# Reading a nanobody interface on a glycosyl transferase, one variant at a time

## The starting design

The target is a family 2 glycosyl transferase from Bacillaceae, or possibly one domain of it. Enzymes of this family transfer sugars from activated donors to acceptor molecules.

Target sequence: MKTRIERTEEVVDQLPLVSVLIPTYNRPRFFEEALCSVLEQTYPNIEIIVGDDSTNDETEKVLQKYLCDHSNIIYIKNSSTLGQFENALMLFHEANGEYINFFNG

The binder is a nanobody, a single antibody domain that usually grips its target through three loops, CDR1, CDR2 and CDR3. Its residues are numbered sequentially along the chain, not by an antibody scheme.

Starting binder sequence: QVQLVESGGGSVQAGGSLRLSCAASGSPISKYLMAWFRQAPGKGREGVAVIRGATTYADAVKGRFTISQDNAKNTLYLQMNSLKPEDTAMYYCAAVKPGSVLGRGLGDKLFDYWGQGTQVTVSS

Predicted starting complex, target first:
């Protein structure tokens, strides 16, 4: 995505939204490391979308620690394990950003 | 409002290559989540590859297939190398505008726009 650059008059845009997609499966500690890495980013206009394919609630428990302070996290727990491809497809579809960053957790 | 037409299918021997094309009209494919699906006889339609800037692939085709798109030509591609008899299927191009409404289906049910398909037959 490239916008035409005008000197002062035409370009009045919000920073583009970036969607950071974090698929994860039964790796709550690796998920937390990935999430923390994303949360340390200084780019202000991001949404973080977690696709949790896990067979238990351990990833959700880890995530709870961050939800009060980070309103830009969207958590999706799959009701049954979708597998790597389908979980990624779901995240690509759910993303609202102009740019996509894909972080395996 | 996007219309999709696949081409490039055919018969090849195992180990061969094919390049599928999906010509789009009516809307720029740059606005869509684009994918290739395939359906073998008697089986369900399964995802093969997805592109939206980044790409992802079904395990069965990783390292052998490459999805790409050319926004200037409004065309999606699937380069298929090292073909195997189990790759024999009707291949479909699919598109959907991303940003979902809660409660959408999964897999191929996420996609609104489909081509008619192109047959790939791989003989041993």
């Amino acid at each position: 995505m490239k916008t035409r650059i005008e000197r002062t008059e035409e370009v009045v845009d919000q920073l583009p939204l970036v969607s950071v997609l974090i698929p994860t499966y039964n790796r709550p500690r690796f998920f937390e490391e990935a999430l923390c890495s994303v949360l340390e980013q200084t780019y202000p206009n991001i949404e973080i979308i977690v696709g949790d394919d896990s067979t238990n609630d351990e990833t959700e428990k880890v995530l709870q620690k961050y939800l009060c302070d980070h309103s830009n996290i969207i958590y999706i727990k799959n009701s049954s394990t979708l597998g790597q491809f389908e979980n990624a497809l779901m995240l690509f579809h759910e993303a609202n950003g102009e740019y996509i960053n894909f972080f395996n957790g | 409002q996007v219309q999709l037409v696949e081409s490039g299918g055919g018969s090849v021997q195992a180990g061969g290559s094919l390049r599928l094309s999906c010509a789009a009209s009516g809307s720029p494919i740059s606005k869509y989540l684009m994918a290739w699906f395939r359906q073998a006889p008697g089986k369900g339609r399964e995802g093969v590859a997805v592109i939206r800037g980044a790409t992802t692939y079904a395990d069965a085709v990783k390292g052998r297939f490459t999805i790409s798109q050319d926004n200037a030509k409004n065309t999606l591609y699937l380069q298929m190398n090292s073909l195997k008899p189990e790759d024999t299927a009707m291949y479909y191009c699919a598109a959907v505008k991303p940003g979902s409404v809660l409660g959408r289906g999964l897999g191929d049910k996420l996609f609104d726009y489909w081509g008619q398909g192109t047959q790939v037959t791989v003989s041993s």

Every structure and ranking below was computed, and none of the binding was measured in a laboratory.

In the starting model, the nanobody sat on a helical stretch of the target running from Gln84 to Glu94, and on the loop and strand just beyond it. The site is largely greasy, with Phe85, Leu89 and Phe92 at its heart, but it has polar edges at Gln84, Glu86, His93 and Glu94. From CDR2, the binder's Val50, Ala54 and Thr56 packed against the greasy patch, while the Arg52 side chain hydrogen-bonded to the target backbone at Phe92, Ala95 and Gly97. From CDR3, Leu110 and Phe111 packed on Leu89, Leu106 covered Leu82, and the backbone of Gly107 hydrogen-bonded to Glu86. CDR1 contributed Leu33, which lay against Phe92 and His93.

Each variant is compared with the reference, meaning the best-ranked design up to that point.

## 1. L33I/R52P

The first variant joined a CDR1 swap, L33I, to a CDR2 swap, R52P. The pair was predicted to be severely damaging, so the starting design remained the reference. In that reference, Leu33 packed on target Phe92 and His93, and Arg52 hydrogen-bonded to the target backbone and packed on Phe92, Ala95 and Ile100. The model of the variant did not settle on a reliable arrangement, so its new contacts cannot be read. A likely reason is that proline has no charged, hydrogen-bonding side chain to replace arginine's, though the two swaps were never separated.

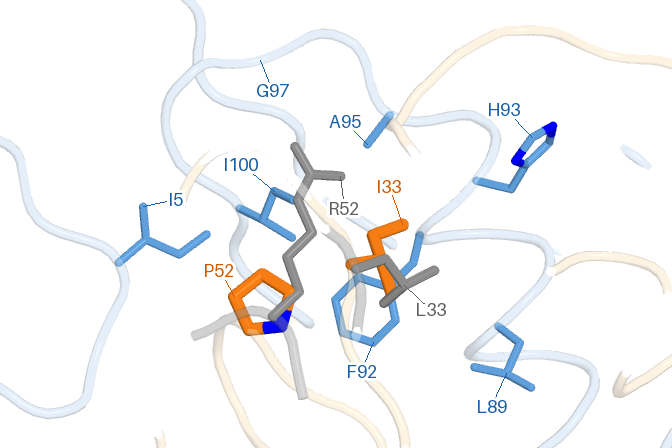
Close-up of L33I/R52P, with the old side chains in gray, the new ones in orange and target residues including Phe92, His93, Ala95 and Gly97 in blue. Each close-up shows one of several predicted models, with close polar atoms joined by dashes; the discussion ignores those that don't recur across predictions.

## 2. G105R/L106F

Next came two neighboring CDR3 swaps, G105R and L106F. Together they were computed to be favorable, and this variant became the reference. Position 106 packed on target Leu82 both before and after, first as leucine and then as phenylalanine. Position 105 had no lasting contact with the target in either form. Elsewhere, the binder's Arg52 stopped packing on Phe92 but kept its hydrogen bonds. The larger aromatic ring may cover Leu82 better, but the pair was tested only as a unit, so Arg105 could also have contributed.

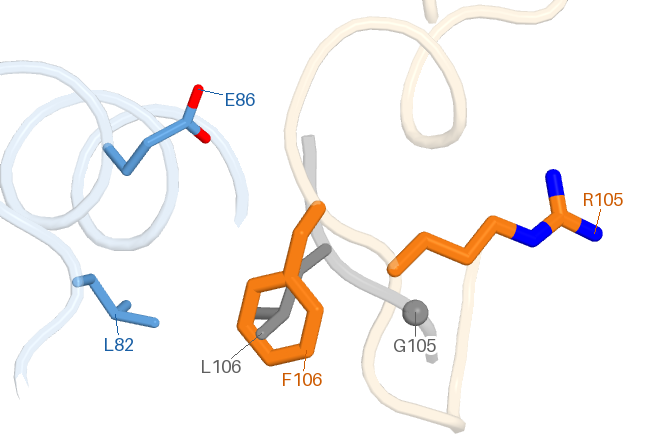
Close-up of G105R/L106F beside target residues Leu82 and Glu86.

## 3. V96A/L102F

This variant trimmed one CDR3 side chain with V96A and enlarged another with L102F. The combination was predicted to be tolerated, ranking about level with the reference, which did not change. Val96 had packed on target His93, whereas Ala96 only grazed it. Residue 102 made no steady contact as either leucine or phenylalanine. The binder's Lys97 gained a backbone hydrogen bond to His93, while Thr56 lost a hydrogen bond to Gln84. The small net effect suggests that the methyl groups lost at position 96 mattered little.

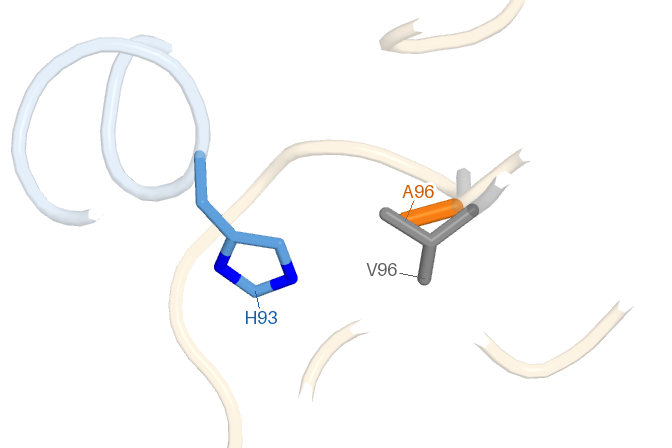
Close-up of V96A beside target His93.

## 4. V96A/L110Y

Here V96A appeared again, this time with L110Y, also in CDR3. Predicted affinity was far lower, and the reference was kept. Val96 had packed on target His93, and Leu110 had packed on both Leu89 and His93. The variant gave no trustworthy pose from which to read replacements. Since V96A had just been tolerated in other company, L110Y is the likelier cause. Tyrosine is bulkier than leucine and carries a polar hydroxyl, which may not suit a spot against Leu89.

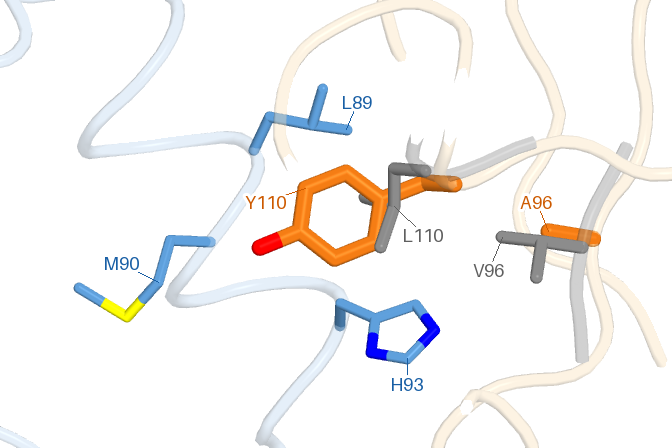
Close-up of V96A/L110Y beside target residues Leu89, Met90 and His93.

## 5. Y57S/P98N

Two loops changed at once in this variant, with Y57S in CDR2 and P98N in CDR3. It ranked far lower than the reference, which stayed in place. Neither original residue had been a major contact: Tyr57 lightly touched target Gln84 and Phe85, and Pro98 did the same with Phe92, His93 and Ala95. With the swaps, the predicted complex lost its definition. Contacts this light do not account for so large a drop, and the pair leaves open which swap was responsible.

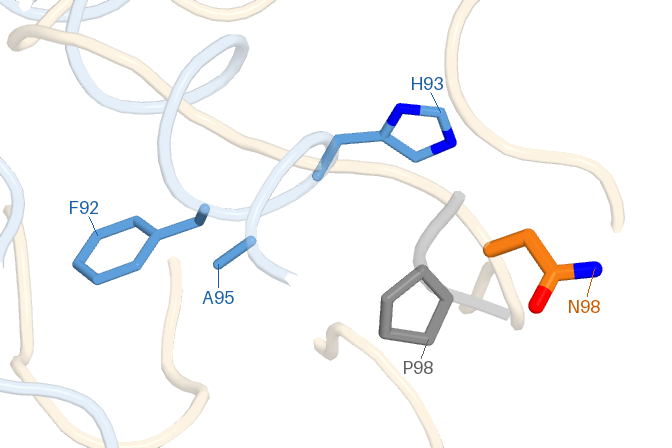
Close-up of P98N, with the variant laid onto the earlier design's pose, beside target residues Phe92, His93 and Ala95.

## 6. L110G

L110G returned to position 110 in CDR3, now as a single swap. It was predicted to be strongly damaging, and the reference did not move. Leucine had packed on target Leu89 and His93; glycine, having no side chain, cannot do so, and the model no longer placed the binder with any confidence. The probable reason is the loss of greasy surface. Because nothing else changed, this result belongs to position 110 alone.

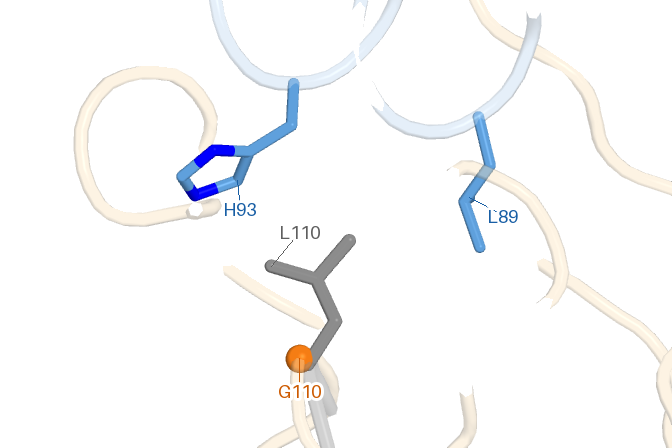
Close-up of L110G, with the variant laid onto the earlier design's pose, beside target residues Leu89 and His93.

## 7. G99R

Another single CDR3 swap, G99R, put a long, positively charged side chain where there had been none. It was predicted to improve binding and became the new reference. Gly99 had met target His93 only through its backbone. Arg99 kept a backbone pairing with His93 and added packing on Glu94, Ala95 and Asn96, plus a hydrogen bond to Asn96. Nearby, the binder's Thr56 now packed on Phe102, and the Tyr57 backbone hydrogen-bonded to Gln84. Arginine's positive charge probably suits the neighborhood of the acidic Glu94.

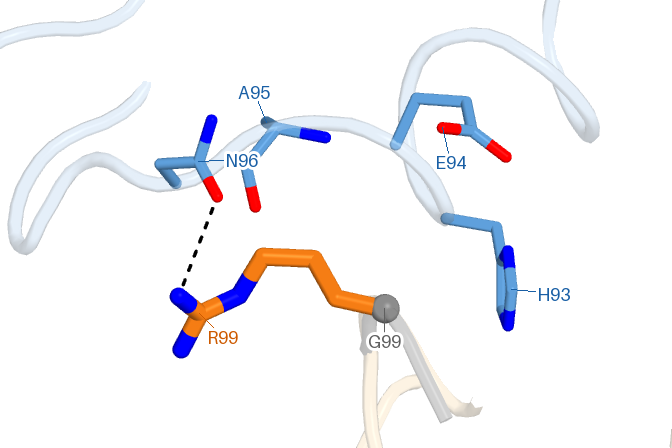
Close-up of G99R beside target residues His93, Glu94, Ala95 and Asn96.

## 8. R52Y/R99G

This variant coupled R52Y in CDR2 with R99G, which restored the earlier glycine in CDR3. It was computed to be highly unfavorable, leaving the reference as it was. At stake were Arg52's hydrogen bonds to the target backbone at Phe92, Ala95 and Gly97, together with Arg99's contacts along His93 to Asn96. No dependable pose emerged. Gaining Arg99 had brought a plain improvement rather than a large one, so its removal may not explain the whole fall. R52Y probably contributed, since tyrosine lacks arginine's charge.

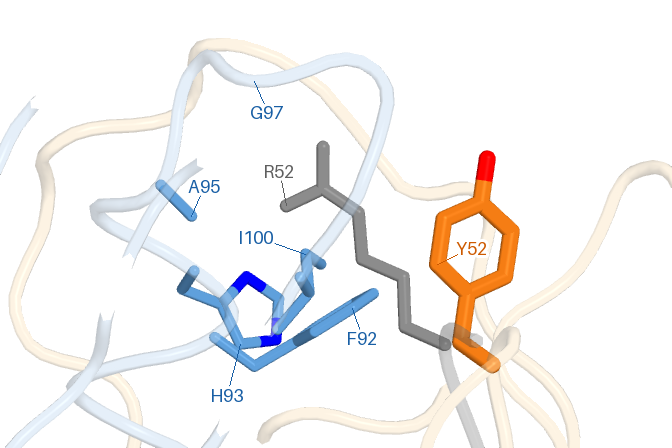
Close-up of R52Y beside target residues Phe92, His93, Ala95, Gly97 and Ile100.

## 9. T56F/V101T

T56F placed a large aromatic ring in CDR2, while V101T made a small change in CDR3. The result was predicted to be neutral, and the reference carried on. Thr56 had packed on target Phe85, Ala88, Phe92 and Phe102; Phe56 kept all of these and added Gln84. Residue 101 had no steady contact in either form. The binder's Tyr57 lost its backbone hydrogen bond to Gln84, which may have offset the extra packing.

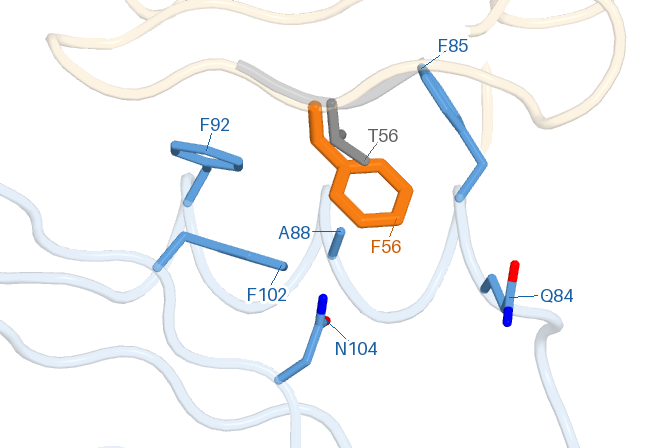
Close-up of T56F beside target residues including Gln84, Phe85, Ala88, Phe92 and Phe102.

## 10. F111I

F111I, a single swap near the end of CDR3, exchanged an aromatic side chain for a smaller aliphatic one. The variant ranked lower, and the reference held. Phe111 had packed on target Leu89, which Ile111 only brushed. Leu33 of the binder moved onto Leu89, but Thr56 lost Ala88, Tyr57 lost its backbone bond to Gln84, and Arg99 lost its backbone pairing with His93. Isoleucine is still greasy, so the likely problem is its reduced reach and surface.

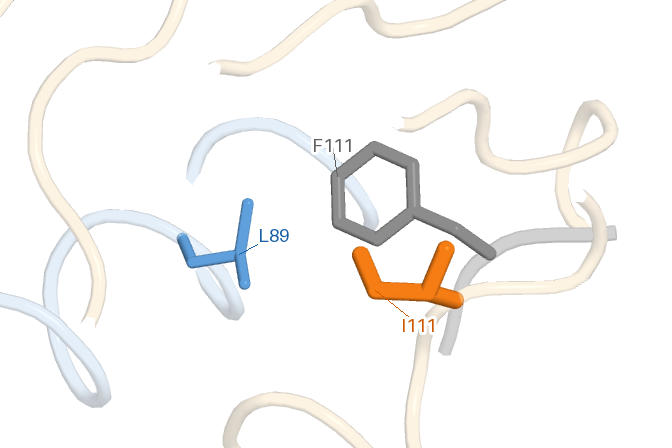
Close-up of F111I beside target Leu89.

## 11. Y57W/G107T

Y57W in CDR2 was combined with G107T in CDR3. Predicted affinity dropped sharply, and the reference was retained. Both original residues had used their backbones: Tyr57 hydrogen-bonded to target Gln84 and Gly107 to Glu86. The variant's pose was too uncertain to show whether either bond survived. Both new side chains are bulkier than the ones they replaced, which may have disturbed these close approaches, but the test cannot divide the blame.

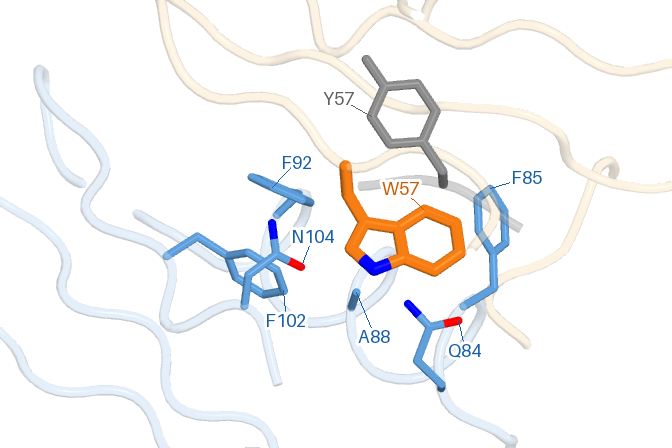
Close-up of Y57W, with the variant laid onto the earlier design's pose, beside target residues including Gln84, Phe85 and Phe92.

## 12. A58W

A58W, a lone CDR2 swap, replaced a very small side chain with the largest one available. It was predicted to impair binding, so the reference stayed. Despite the added size, Trp58 touched target Phe85 no more firmly than Ala58 had. Meanwhile, the backbone hydrogen bond from the binder's Tyr57 to Gln84 disappeared. It seems that the bulk brought no useful contact and may have unsettled its neighbor.

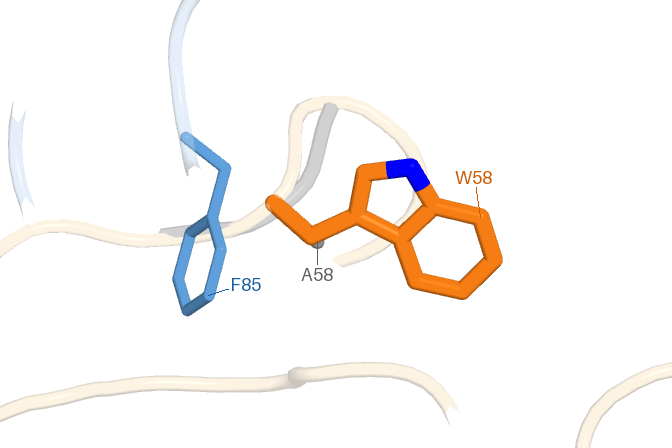
Close-up of A58W beside target Phe85.

## 13. Y57L/G107L

Positions 57 and 107 changed together again, this time as Y57L and G107L. The variant was predicted to be severely damaging, and the reference survived. Leu107 did gain packing on target Phe85, Glu86 and Leu89, and the binder's Leu33 reached Leu89. In exchange, the backbone hydrogen bonds to Gln84 and Glu86 were gone, as were Thr56's packing on Phe102 and Phe106's on Leu82. The added greasy contact apparently did not repay those losses, though the share owed to each swap is unknown.

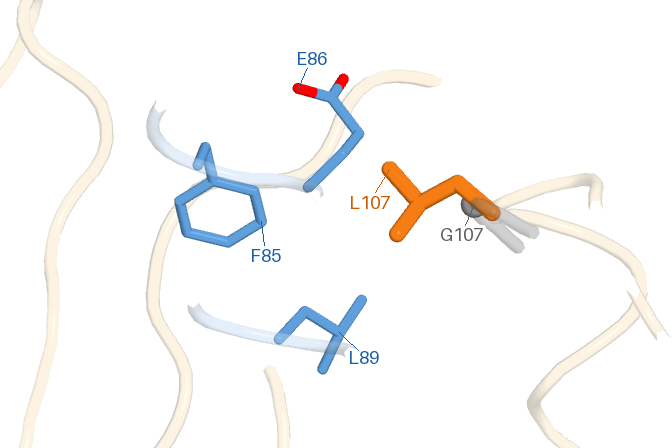
Close-up of G107L beside target residues Phe85, Glu86 and Leu89.

## 14. T56S/K97R

T56S shortened a CDR2 side chain slightly, and K97R exchanged one positive charge for another in CDR3. Together they were predicted to be advantageous, and the variant became the reference. Thr56 had packed on target Phe85, Ala88, Phe92 and Phe102, while Ser56 kept only the two phenylalanines at 92 and 102. Residue 97 skimmed His93 before and after, and the binder's Leu110 no longer packed on Leu89. On paper these are losses, so the contacts do not explain the gain, nor can it be assigned to either swap.

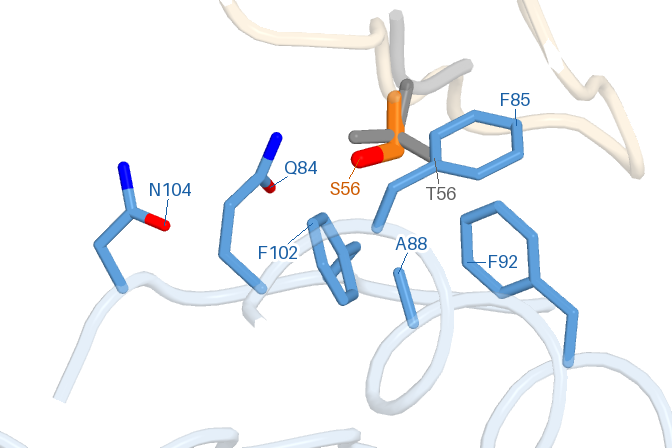
Close-up of T56S beside target residues including Phe85, Ala88, Phe92 and Phe102.

## 15. A54T

A54T was a single CDR2 swap, adding a little bulk and a hydroxyl. It ranked far below the reference, which was unchanged. Ala54 had packed on target Phe92; Thr54 did that and reached Ile100 as well. The binder's Leu110 regained Leu89, while Ser56 lost Phe102. The contact list alone would not have predicted such a large penalty. One possibility is that a polar hydroxyl is poorly suited to this greasy spot.

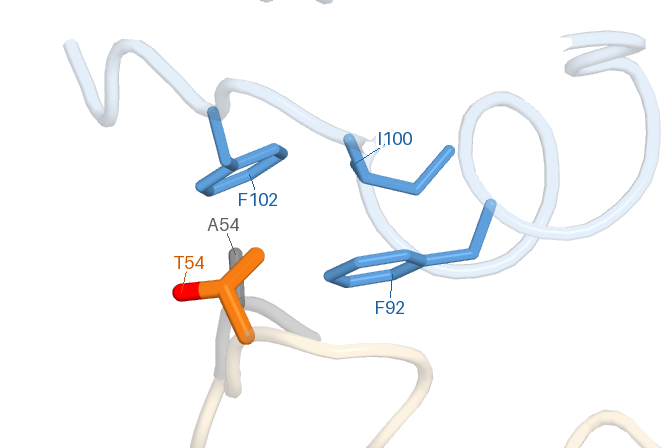
Close-up of A54T beside target residues Phe92, Ile100 and Phe102.

## 16. F111N

The last variant, F111N, put a polar side chain at position 111 in CDR3. It was computed to be strongly unfavorable, and the reference stood. Phe111 had packed on target Leu89, and Asn111 made no steady contact at all. The binder also lost Asp59's hydrogen bond to Gln84 and Arg99's backbone bond to His93, though Arg52 gained packing on Phe92. Polar asparagine is probably a poor partner for a greasy leucine.

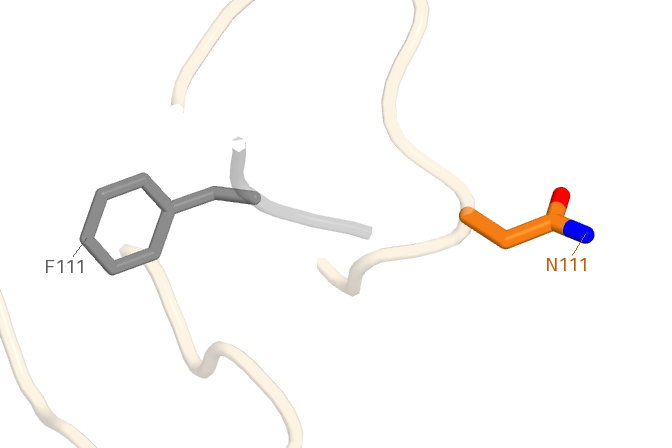
Close-up of F111N, with the old binder laid onto the new pose and no target residue close enough to be drawn.

## The final design

The best-ranked design was the reference set by T56S/K97R. Relative to the start it carried T56S, K97R, G99R, G105R and L106F, and its predicted affinity was far higher.

Final binder sequence: QVQLVESGGGSVQAGGSLRLSCAASGSPISKYLMAWFRQAPGKGREGVAVIRGATSYADAVKGRFTISQDNAKNTLYLQMNSLKPEDTAMYYCAAVRPRSVLGRRFGDKLFDYWGQGTQVTVSS

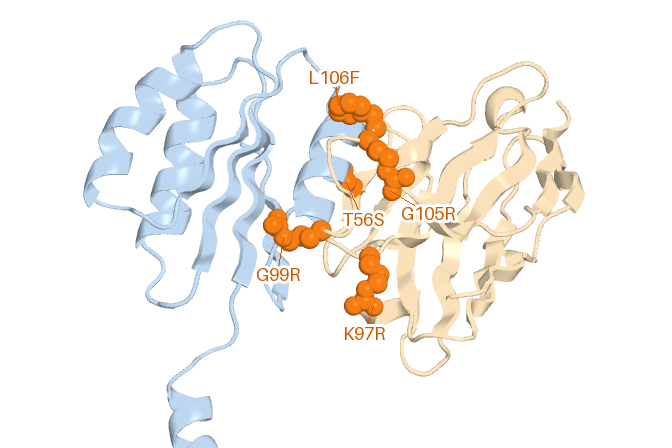
The whole final complex, with the target in pale blue, the binder in pale orange and the side chains that differ from the start shown as orange spheres.

## What this target wants from a binder

The predictions favor a binder that covers the greasy Leu89 and Phe92 region while respecting the polar rim. At position 111, an aromatic side chain is preferred: isoleucine cost something and asparagine cost much more. Position 110 wants leucine, since glycine alone was severely damaging and tyrosine probably was too. Position 106 can hold phenylalanine over Leu82, although its benefit was seen only alongside G105R.

Arginine at 99 has the clearest support of any gain, having been tested alone. In the final model it formed a salt bridge with Glu94 and a hydrogen bond to Asn96. Arginine at 52 also appears worth keeping for its bonds to the target backbone, but both replacements came with a second swap.

CDR2 seems to call for restraint. Alanine is favored at 54 and 58, where threonine and tryptophan, respectively, ranked lower. Position 56 is more forgiving: phenylalanine was neutral and serine was part of an improvement, each with a partner swap. Tyr57 and Gly107 are best left alone for now, because every variant that changed them ranked far lower, though never through a single swap.

The broader lesson is that added bulk or extra contacts did not reliably raise predicted affinity. What to avoid is polarity facing Leu89, large side chains where small ones already fit, and changes that risk the backbone hydrogen bonds to Gln84 and Glu86.